The binder, an antibody Fv, covered a surface made mostly of strands on a PEP-CTERM sorting domain-containing protein from Pseudomonadota. Hydrophobic side chains lay there among polar and charged ones, with several loops completing the site. All structures and changes in binding described here came from a computational model that judged predicted interfaces, and none was measured.

Target sequence: MNKLTNQILSGAVVTLLLVCAHNASAEKIWNWRYTSGSVVARGTLTTAETADAQGFYPILSIAGHRNGERITGLHPTGKSIPGNEPFTLDNLIRIDAQGQITPHGFGFTTASGGYANTFYAEFLATPVYMEVFITPVNYSELPIKFSATPVTEPEIQLDAPVGGSEKMDD

Starting design: VH: EVQLVESGGGLVQPGGSLRLSCAASGYTIEDEFMNWVRQAPGKGLEWVGMILAEFGYTRYNQKFKDRFTISVDKSKNTLYLQMNSLRAEDTAVYYCARAKHSLPNTPFDYWGQGTLVTVSS VL: DIQMTQSPSSLSASVGDRVTITCRASKTIFIKLAWYQQKPGKAPKLLIYSASSLQSGVPSRFSGSGSGTDFTLTISSLQPEDFATYYCQQYNRLPWTFGQGTKVEIK

Computed backbone of the complex, before any changes:
């Protein structure tokens, strides 16, 4: 390896370390769940650390179960779940209680080959969260109660002097 | 036993309004997808809309959205169809129906006997 | 909207005949198809759901088949009480839509 190559690599390593440090700390973990009379789904998801100007975080991965069936992955941003064309996903989530996901929503796959699109139907007279679920032999469209909460470090959230008073009593 | 009984049909002038009722018994109407379906004399069946009152969730056949409103009074276990700006083509028997299996996209396993609405000048 | 087309619009048959009614959807509805029977002055009665599943209390002479866009209701041996109008309905995508009906008359 040449001396010039070592100088370029040394400079690249410093630049990469700064970029890697930003990227390495850029993921948030969320607990999510939704329910309806016929559906219970829950699990975890990860997002980028930085929200956009509207407060939305890009979802990077999802895991959990839908009616006991394992979730196998996030459906790609900009795609429709199969059978729900032309409605594409944006895979965005925010902390705001009034609409944590968009009318495009996010999507995931299940172990038996099902596809879910979960979204906030703000265009309805009474806005509700919705699930569209599609398999080769079934289609459903169902209002749901959805919530997602960022996972905070347990010692900060559970034991902090502001939020942890009952634990301090024990 | 599940029973559905419609009422409130009758003769109304064009441009008039009418509220239909569907009294449910044998189950909690708020927990089920409830539908309105109509049938013009000598014609086929046409879906009007549905409600799941637990969520305040309503969906309408687009041709009725701005004129018809579906609601539930859970204290009376009763479904309503408010019809405004009625036209001659709205003359039909109106049925309430319950979706099978507490799902929106299922067939209707229980029907009322219907109530006739006649819109005539 | 998904259009549902039934065939024939009417038919005449004798008691004991095998009767076949078809229903075609303008787009795939998978198996989200129901068949109803309606007698004059009465509400529709659910016969078949999920294309081929027999509703509780419906006689076994009624059967359904098909998937995708093409569906069939069969009455294997027509009985006097089976003279009625039959409707198919899709419940795959809103708005829910019905076929125009098939009137089965006694010959």
């Amino acid at each position: 390896m040449n001396k010039l190559t070592n100088q370029i690599l040394s400079g690249a390593v410093v630049t990469l370390l700064l970029v890697c440090a930003h990227n390495a700390s850029a993921e948030k973990i969320w607990n999510w769940r939704y329910t309806s009379g016929s559906v219970v789904a829950r699990g975890t998801l990860t997002t980028a650390e930085t929200a956009d100007a509207q407060g939305f975080y890009p979802i990077l991965s999802i895991a959990g179960h839908r009616n006991g069936e394992r979730i196998t992955g996030l459906h790609p941003t900009g795609k429709s779940i199969p059978g729900n064309e032309p409605f594409t996903l944006d895979n965005l989530i925010r902390i705001d209680a009034q609409g944590q996901i968009t009318p495009h929503g996010f999507g995931f796959t299940t172990a038996s080959g099902g596809y879910a699109n979960t979204f906030y139907a703000e265009f309805l007279a009474t806005p509700v969260y919705m699930e569209v679920f599609i398999t080769p032999v079934n289609y459903s469209e169902l209002p749901i109660k959805f919530s997602a909460t960022p996972v905070t470090e347990p010692e900060i959230q559970l034991d902090a002097p502001v939020g942890g008073s009952e634990k301090m009593d024990d | 036993e599940v029973q559905l009984v419609e009422s409130g049909g009758g003769l109304v002038q064009p441009g008039g309004s009418l509220r239909l009722s569907c009294a449910a018994s044998g189950y909690t109407i708020e927990d089920e997808f409830m539908n309105w379906v109509r049938q013009a004399p000598g014609k086929g069946l046409e879906w009007v809309g549905m409600i799941l009152a637990e969520f305040g969730y309503t969906r309408y056949n687009q041709k009725f959205k701005d004129r018809f409103t579906i609601s539930v009074d859970k204290s009376k276990n009763t479904l309503y169809l408010q019809m405004n700006s009625l036209r001659a083509e709205d003359t039909a028997v109106y049925y309430c129906a319950r979706a099978k299996h507490s799902l929106p996209n299922t067939p209707f396993d229980y029907w009322g006997q219907g109530t006739l609405v006649t819109v005539s000048s | 909207d998904i259009q549902m087309t039934q065939s024939p619009s009417s038919l005449s048959a004798s008691v004991g005949d095998r009767v076949t009614i078809t229903c075609r959807a303008s787009k795939t509805i998978f198996i989200k198809l129901a068949w109803y029977q309606q007698k004059p002055g009465k509400a529709p009665k659910l016969l078949i759901y999920s294309a081929s599943s027999l509703q509780s209390g419906v006689p076994s002479r009624f059967s359904g088949s098909g998937s995708g866009t093409d569906f069939t209701l069969t009455i294997s041996s027509l009985q006097p009480e089976d003279f009625a109008t039959y409707y198919c309905q899709q419940y795959n995508r809103l708005p829910w839509t019905f076929g125009q009906g098939t009137k089965v008359e006694i010959k």

Binder residues carry the prefix H: (heavy chain) or L: (light chain) and are numbered sequentially along each chain; target residues have no prefix. Initially, H:F55 and H:Y57 of CDR-H2 lay around P143, flanked by salt bridges from H:E54 to K145 and from H:R59 to E141. CDR-H3 met Y139, S140 and L142, while the light chain covered P136 to Y139. Each variant was built on and compared with the reference, the best design up to that point.

## Variant 1: L:N92

Predicted affinity after L:N92->D stood below that of the reference. The CDR-L3 asparagine had only grazed Y139, and the variant could not be placed reliably on the target. Because aspartate is nearly the same size, the added charge or the lost hydrogen-bond donor may have been responsible. Asparagine was retained.

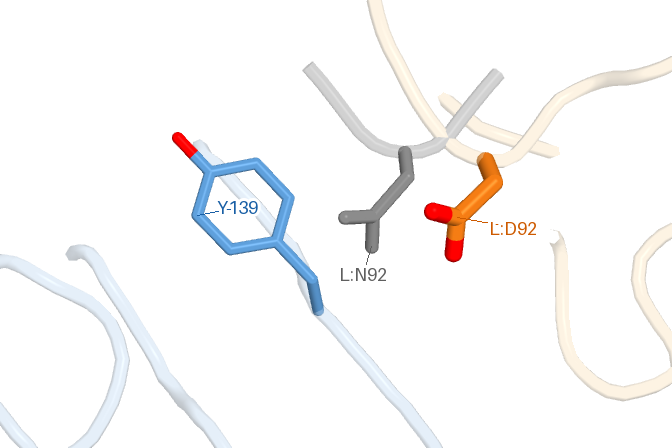
L:N92->D beside Y139, with the old side chain in gray, the new one in orange and the target in blue. Each close-up shows one of several predicted models, with close polar atoms joined by dashes; the text follows the consensus of the predictions, so the two can differ.

## Variant 2: H:P104

In silico, H:P104->K lowered affinity for the target and was discarded. The CDR-H3 proline had rested against L142, whereas lysine yielded no dependable binding geometry. A flexible, charged side chain probably suited this hydrophobic neighbor poorly, and removing proline may also have loosened the loop.

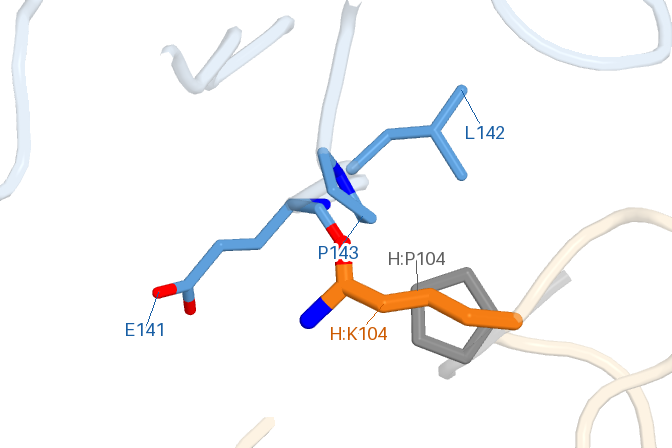
H:P104->K with target residues E141, L142 and P143.

## Variant 3: H:L103

Following H:L103->E, the modelled complex showed improved binding. Leucine in CDR-H3 had brushed S38 and L142; glutamate settled against S38, and L:F30 gained contact with N138. A polar side chain plausibly suited the serine's surroundings better than a scarcely engaged leucine. This variant became the reference.

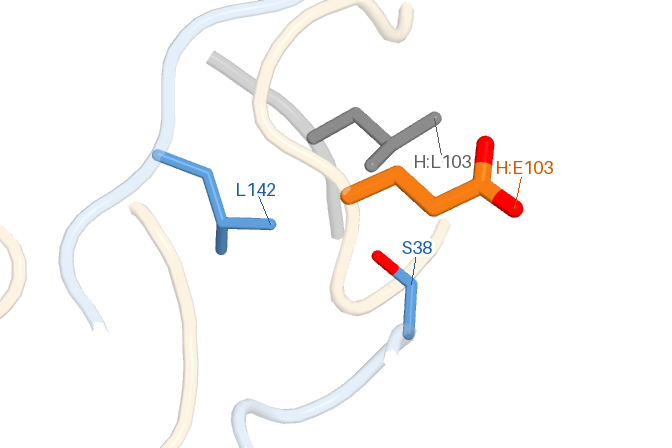
H:L103->E with target residues S38 and L142.

## Variant 4: H:Y57

Computed affinity after H:Y57->N fell far below that of the reference. The CDR-H2 tyrosine had lain across L124, V128, M130 and P143, a hydrophobic patch that a small, polar asparagine was unlikely to cover. No reliable pose emerged, and tyrosine stayed.

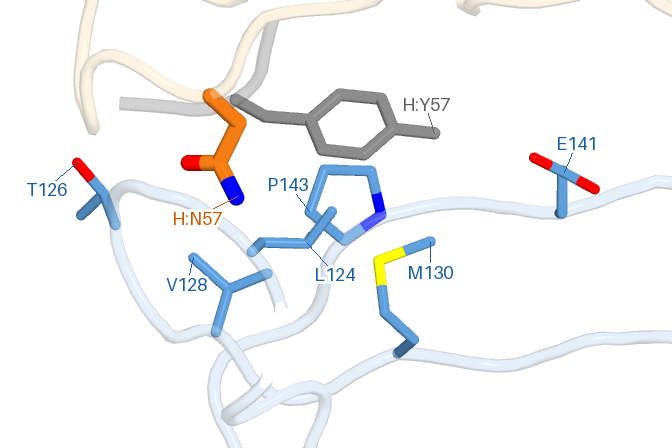
H:Y57->N, overlaid on the earlier design's pose, with L124, V128, M130 and P143.

## Variant 5: H:F33, H:L52 and H:N105

Together, H:F33->H, H:L52->P and H:N105->G were predicted to lower affinity sharply. H:F33 in CDR-H1 had contacted P143, H:L52 in CDR-H2 had skimmed it, and H:N105 in CDR-H3 had hydrogen-bonded to the Y139 backbone. The new arrangement was uncertain. Lost contacts or altered loop shapes could have contributed, but no single replacement could be blamed, and all were dropped.

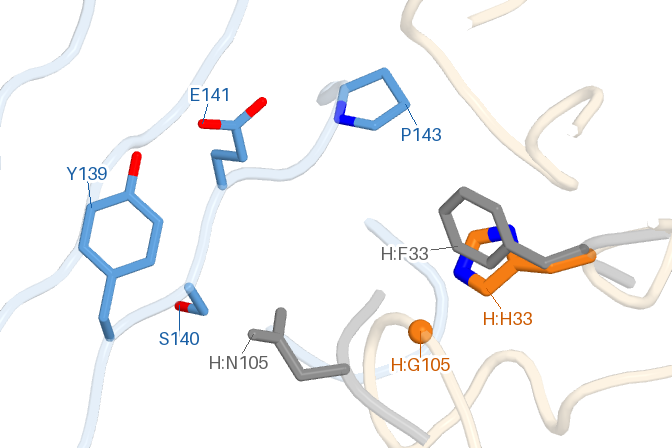
H:N105->G and H:F33->H, overlaid on the earlier design's pose, with Y139, S140, E141 and P143.

## Variant 6: H:S102

With H:S102->E, the complex showed essentially unchanged binding in the model. The CDR-H3 serine had just reached S38, and the longer glutamate made only glancing contact with G37, S38 and L142. The position seemed peripheral enough to tolerate a charge without benefiting from it. The reference was kept.

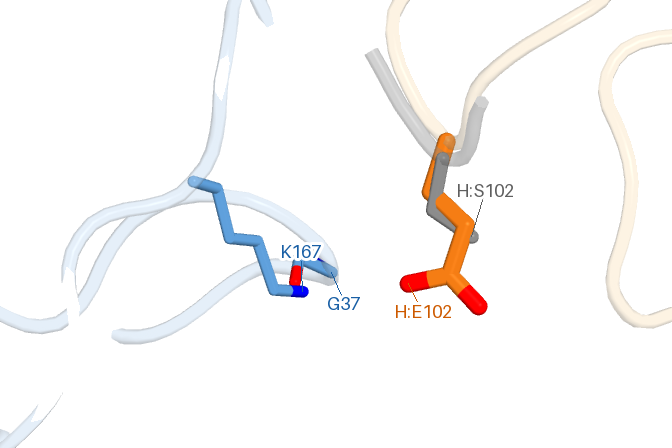
H:S102->E with target residues G37 and K167.

## Variant 7: H:F55

Expected affinity after H:F55->I stood about level with that of the reference. The CDR-H2 ring had contacted V128, P143, I144 and K145, of which isoleucine kept only P143. Elsewhere, H:P104 gained contact with P143, and H:N105 lost its bond to the Y139 backbone. A smaller hydrophobic side chain apparently sufficed, but it was not adopted.

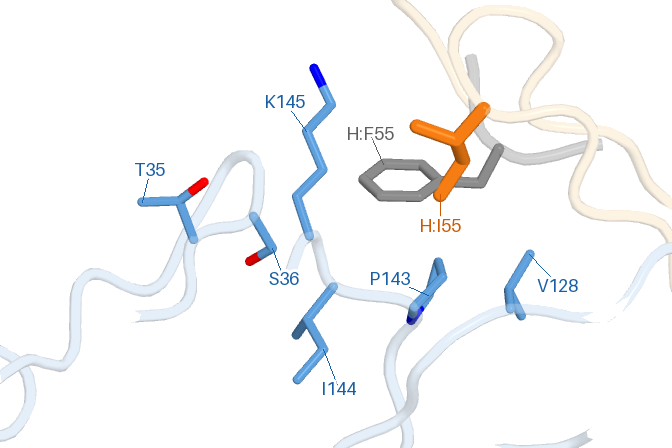
H:F55->I with target residues V128, P143, I144 and K145.

## Variant 8: L:R93

In silico, L:R93->S reduced affinity for the target. The CDR-L3 arginine had leaned on Y139, whereas serine made no lasting contact. L:F30 also lost contact with N138, although the H:S102 backbone gained a hydrogen bond to S38. Serine was probably too short to reach the target's aromatic ring, and arginine was retained.

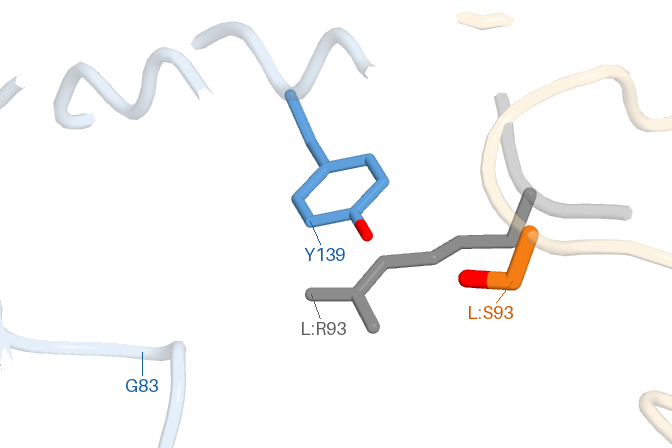
L:R93->S with target residues G83 and Y139.

## Variant 9: H:F33

Following H:F33->Y, the complex showed stronger predicted binding, and the variant became the reference. Phenylalanine had sat against P143, yet tyrosine only brushed L142 and P143, so its own contacts did not explain the gain. A new hydrogen bond from H:E103 to S38 suggested an indirect effect on CDR-H3.

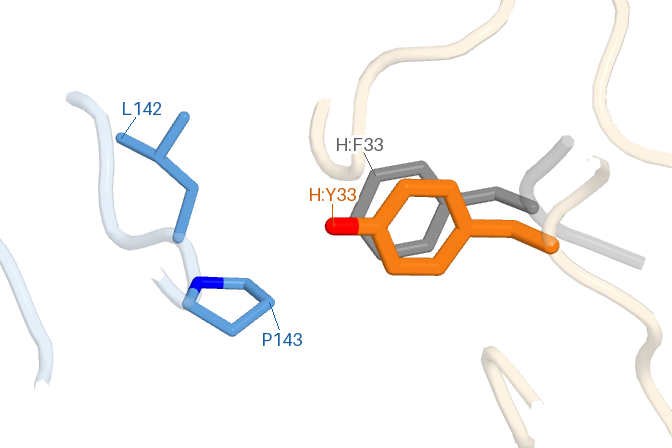
H:F33->Y with target residues L142 and P143.

## Variant 10: H:E54, H:S102 and L:K32

Modelled affinity after H:E54->D, H:S102->E and L:K32->N stood below that of the reference. Either acid at H:54 touched K145 only lightly, and L:32 in CDR-L1 kept its hydrogen bond to N138. H:E102 grazed G37 and S38, where serine had made no consistent contact. H:Y33 gained packing against P143, but H:E103 lost its bond to S38, perhaps disturbed by the adjacent negative charge. The cause was not isolated, and the set was discarded.

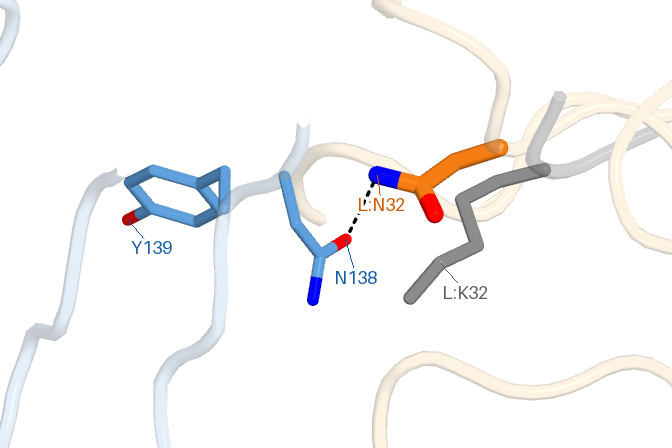
L:K32->N with target residues N138 and Y139.

## Variant 11: H:K100

H:K100->R was predicted to raise affinity and was carried forward. Neither residue at this CDR-H3 position made persistent contact with the target. However, H:H101 gained packing and a hydrogen bond with S36, and H:L52 settled against P143, while H:E103 lost its bond to S38. Arginine kept the positive charge and may have acted by supporting a different loop conformation.

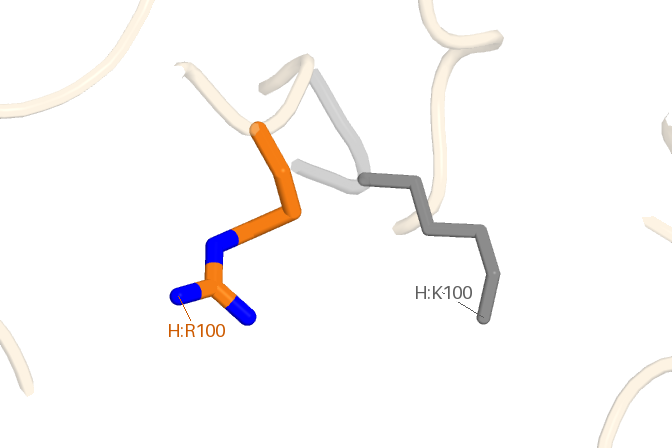
H:K100->R, with the old binder overlaid on the new pose and no target residue near enough to be drawn.

## Variant 12: H:T28, H:E54 and L:K32

Following H:T28->N, H:E54->D and L:K32->N, the computed complex showed improved binding, and all three entered the reference. H:28 in CDR-H1 had no stable target contact before or after. H:D54 formed a salt bridge with K145, where glutamate had bonded through its backbone. L:N32 kept the bond to N138 but lacked lysine's bond to the Y139 backbone.

Elsewhere, H:E103 bonded to S38, H:N105 bonded to N138 and L:F30 reached Y139, while packing was lost between H:L52 and P143, H:H101 and G37, and H:P104 and S140. The added polar contacts may have outweighed these losses. Two of the replacements had also appeared in variant 10, so their value could not be separated from their context.

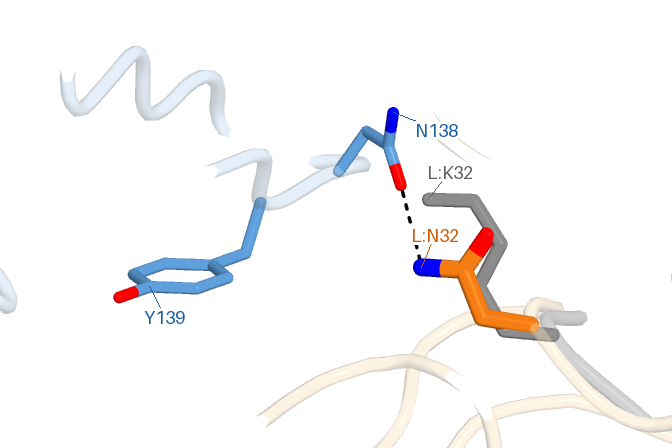
L:K32->N beside N138 and Y139 of the target.

## Variant 13: H:Y57, L:F30 and L:R93

Predicted affinity after H:Y57->H, L:F30->H and L:R93->Q stood far below that of the reference, which was kept. H:Y57 had covered the hydrophobic patch, L:F30 in CDR-L1 had lain along V137 to Y139, and L:R93 had contacted Y139 and bonded to the G83 backbone. No trustworthy pose was obtained. Smaller side chains may have weakened both regions at once, though their separate effects were unknown.

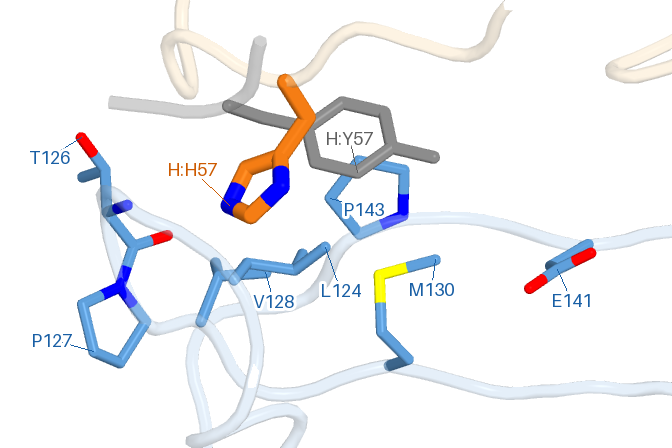
H:Y57->H with target residues L124, V128, M130 and P143.

## Variant 14: H:Y57

In silico, H:Y57->F greatly lowered affinity and was rejected. Phenylalanine preserved the contacts with L124, V128, M130 and P143, while H:N105 lost its bond to N138. These contacts scarcely explained so large a drop. The tyrosine hydroxyl appeared to matter, although no hydrogen bond from it to the target was identified.

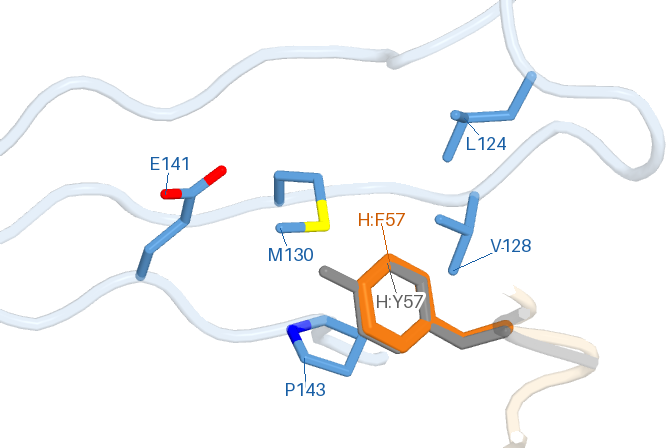
H:Y57->F with target residues L124, V128, M130, E141 and P143.

## Variant 15: H:F55, L:F30 and L:R93

Following H:F55->Y, L:F30->Y and L:R93->L, the modelled complex showed severely impaired binding. H:F55 had contacted S36 and P143 to K145, L:F30 had covered V137 to Y139, and L:R93 had engaged G83 and Y139. The variant's placement was unresolved. The added hydroxyls may have been hard to accommodate, and leucine's side chain could not bond to G83, but neither explanation was tested alone. None of the replacements was kept.

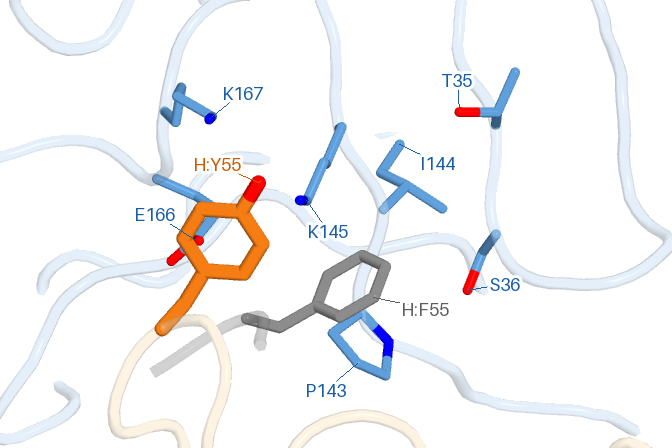
H:F55->Y, overlaid on the earlier design's pose, with S36, P143, I144 and K145.

## The final design and the target's preferences

Variant 12 was the best design overall, with a confidently modelled interface and far better predicted binding than the start. It carried H:T28->N, H:F33->Y, H:E54->D, H:K100->R, H:L103->E and L:K32->N.

Final design: VH: EVQLVESGGGLVQPGGSLRLSCAASGYNIEDEYMNWVRQAPGKGLEWVGMILADFGYTRYNQKFKDRFTISVDKSKNTLYLQMNSLRAEDTAVYYCARARHSEPNTPFDYWGQGTLVTVSS VL: DIQMTQSPSSLSASVGDRVTITCRASKTIFINLAWYQQKPGKAPKLLIYSASSLQSGVPSRFSGSGSGTDFTLTISSLQPEDFATYYCQQYNRLPWTFGQGTKVEIK

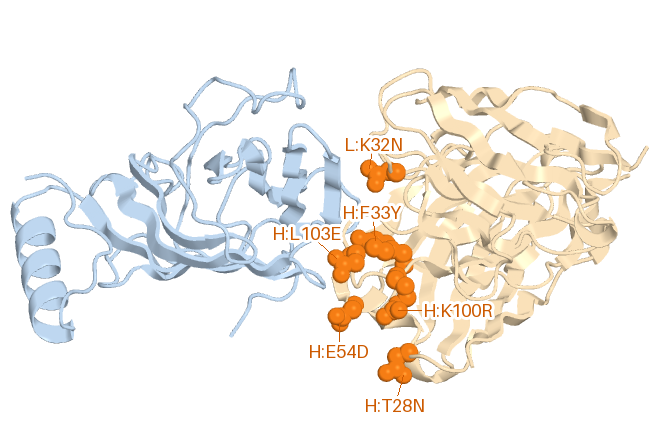
The final complex, with the target in pale blue, the binder in pale orange and the side chains that differ from the start as orange spheres.

The predictions favored tyrosine specifically at H:57, over L124, V128, M130 and P143, beside a hydrophobic H:55, where phenylalanine and isoleucine performed similarly. Complementary charges flanked this core, with H:D54 facing K145 and H:R59 facing E141. Polar CDR-H3 residues, including glutamate rather than leucine at H:103, engaged S36 and S38. The V137 to Y139 stretch was met by the ring of L:F30, the amides of L:N32 and H:N105, and the long side chain of L:R93. Tyrosine at H:33 and arginine at H:100 were also favored, probably for indirect reasons.

The predictions argued against aspartate at L:92, lysine in place of H:P104, serine at L:93 and, most strongly among single changes, replacing H:Y57, even with phenylalanine.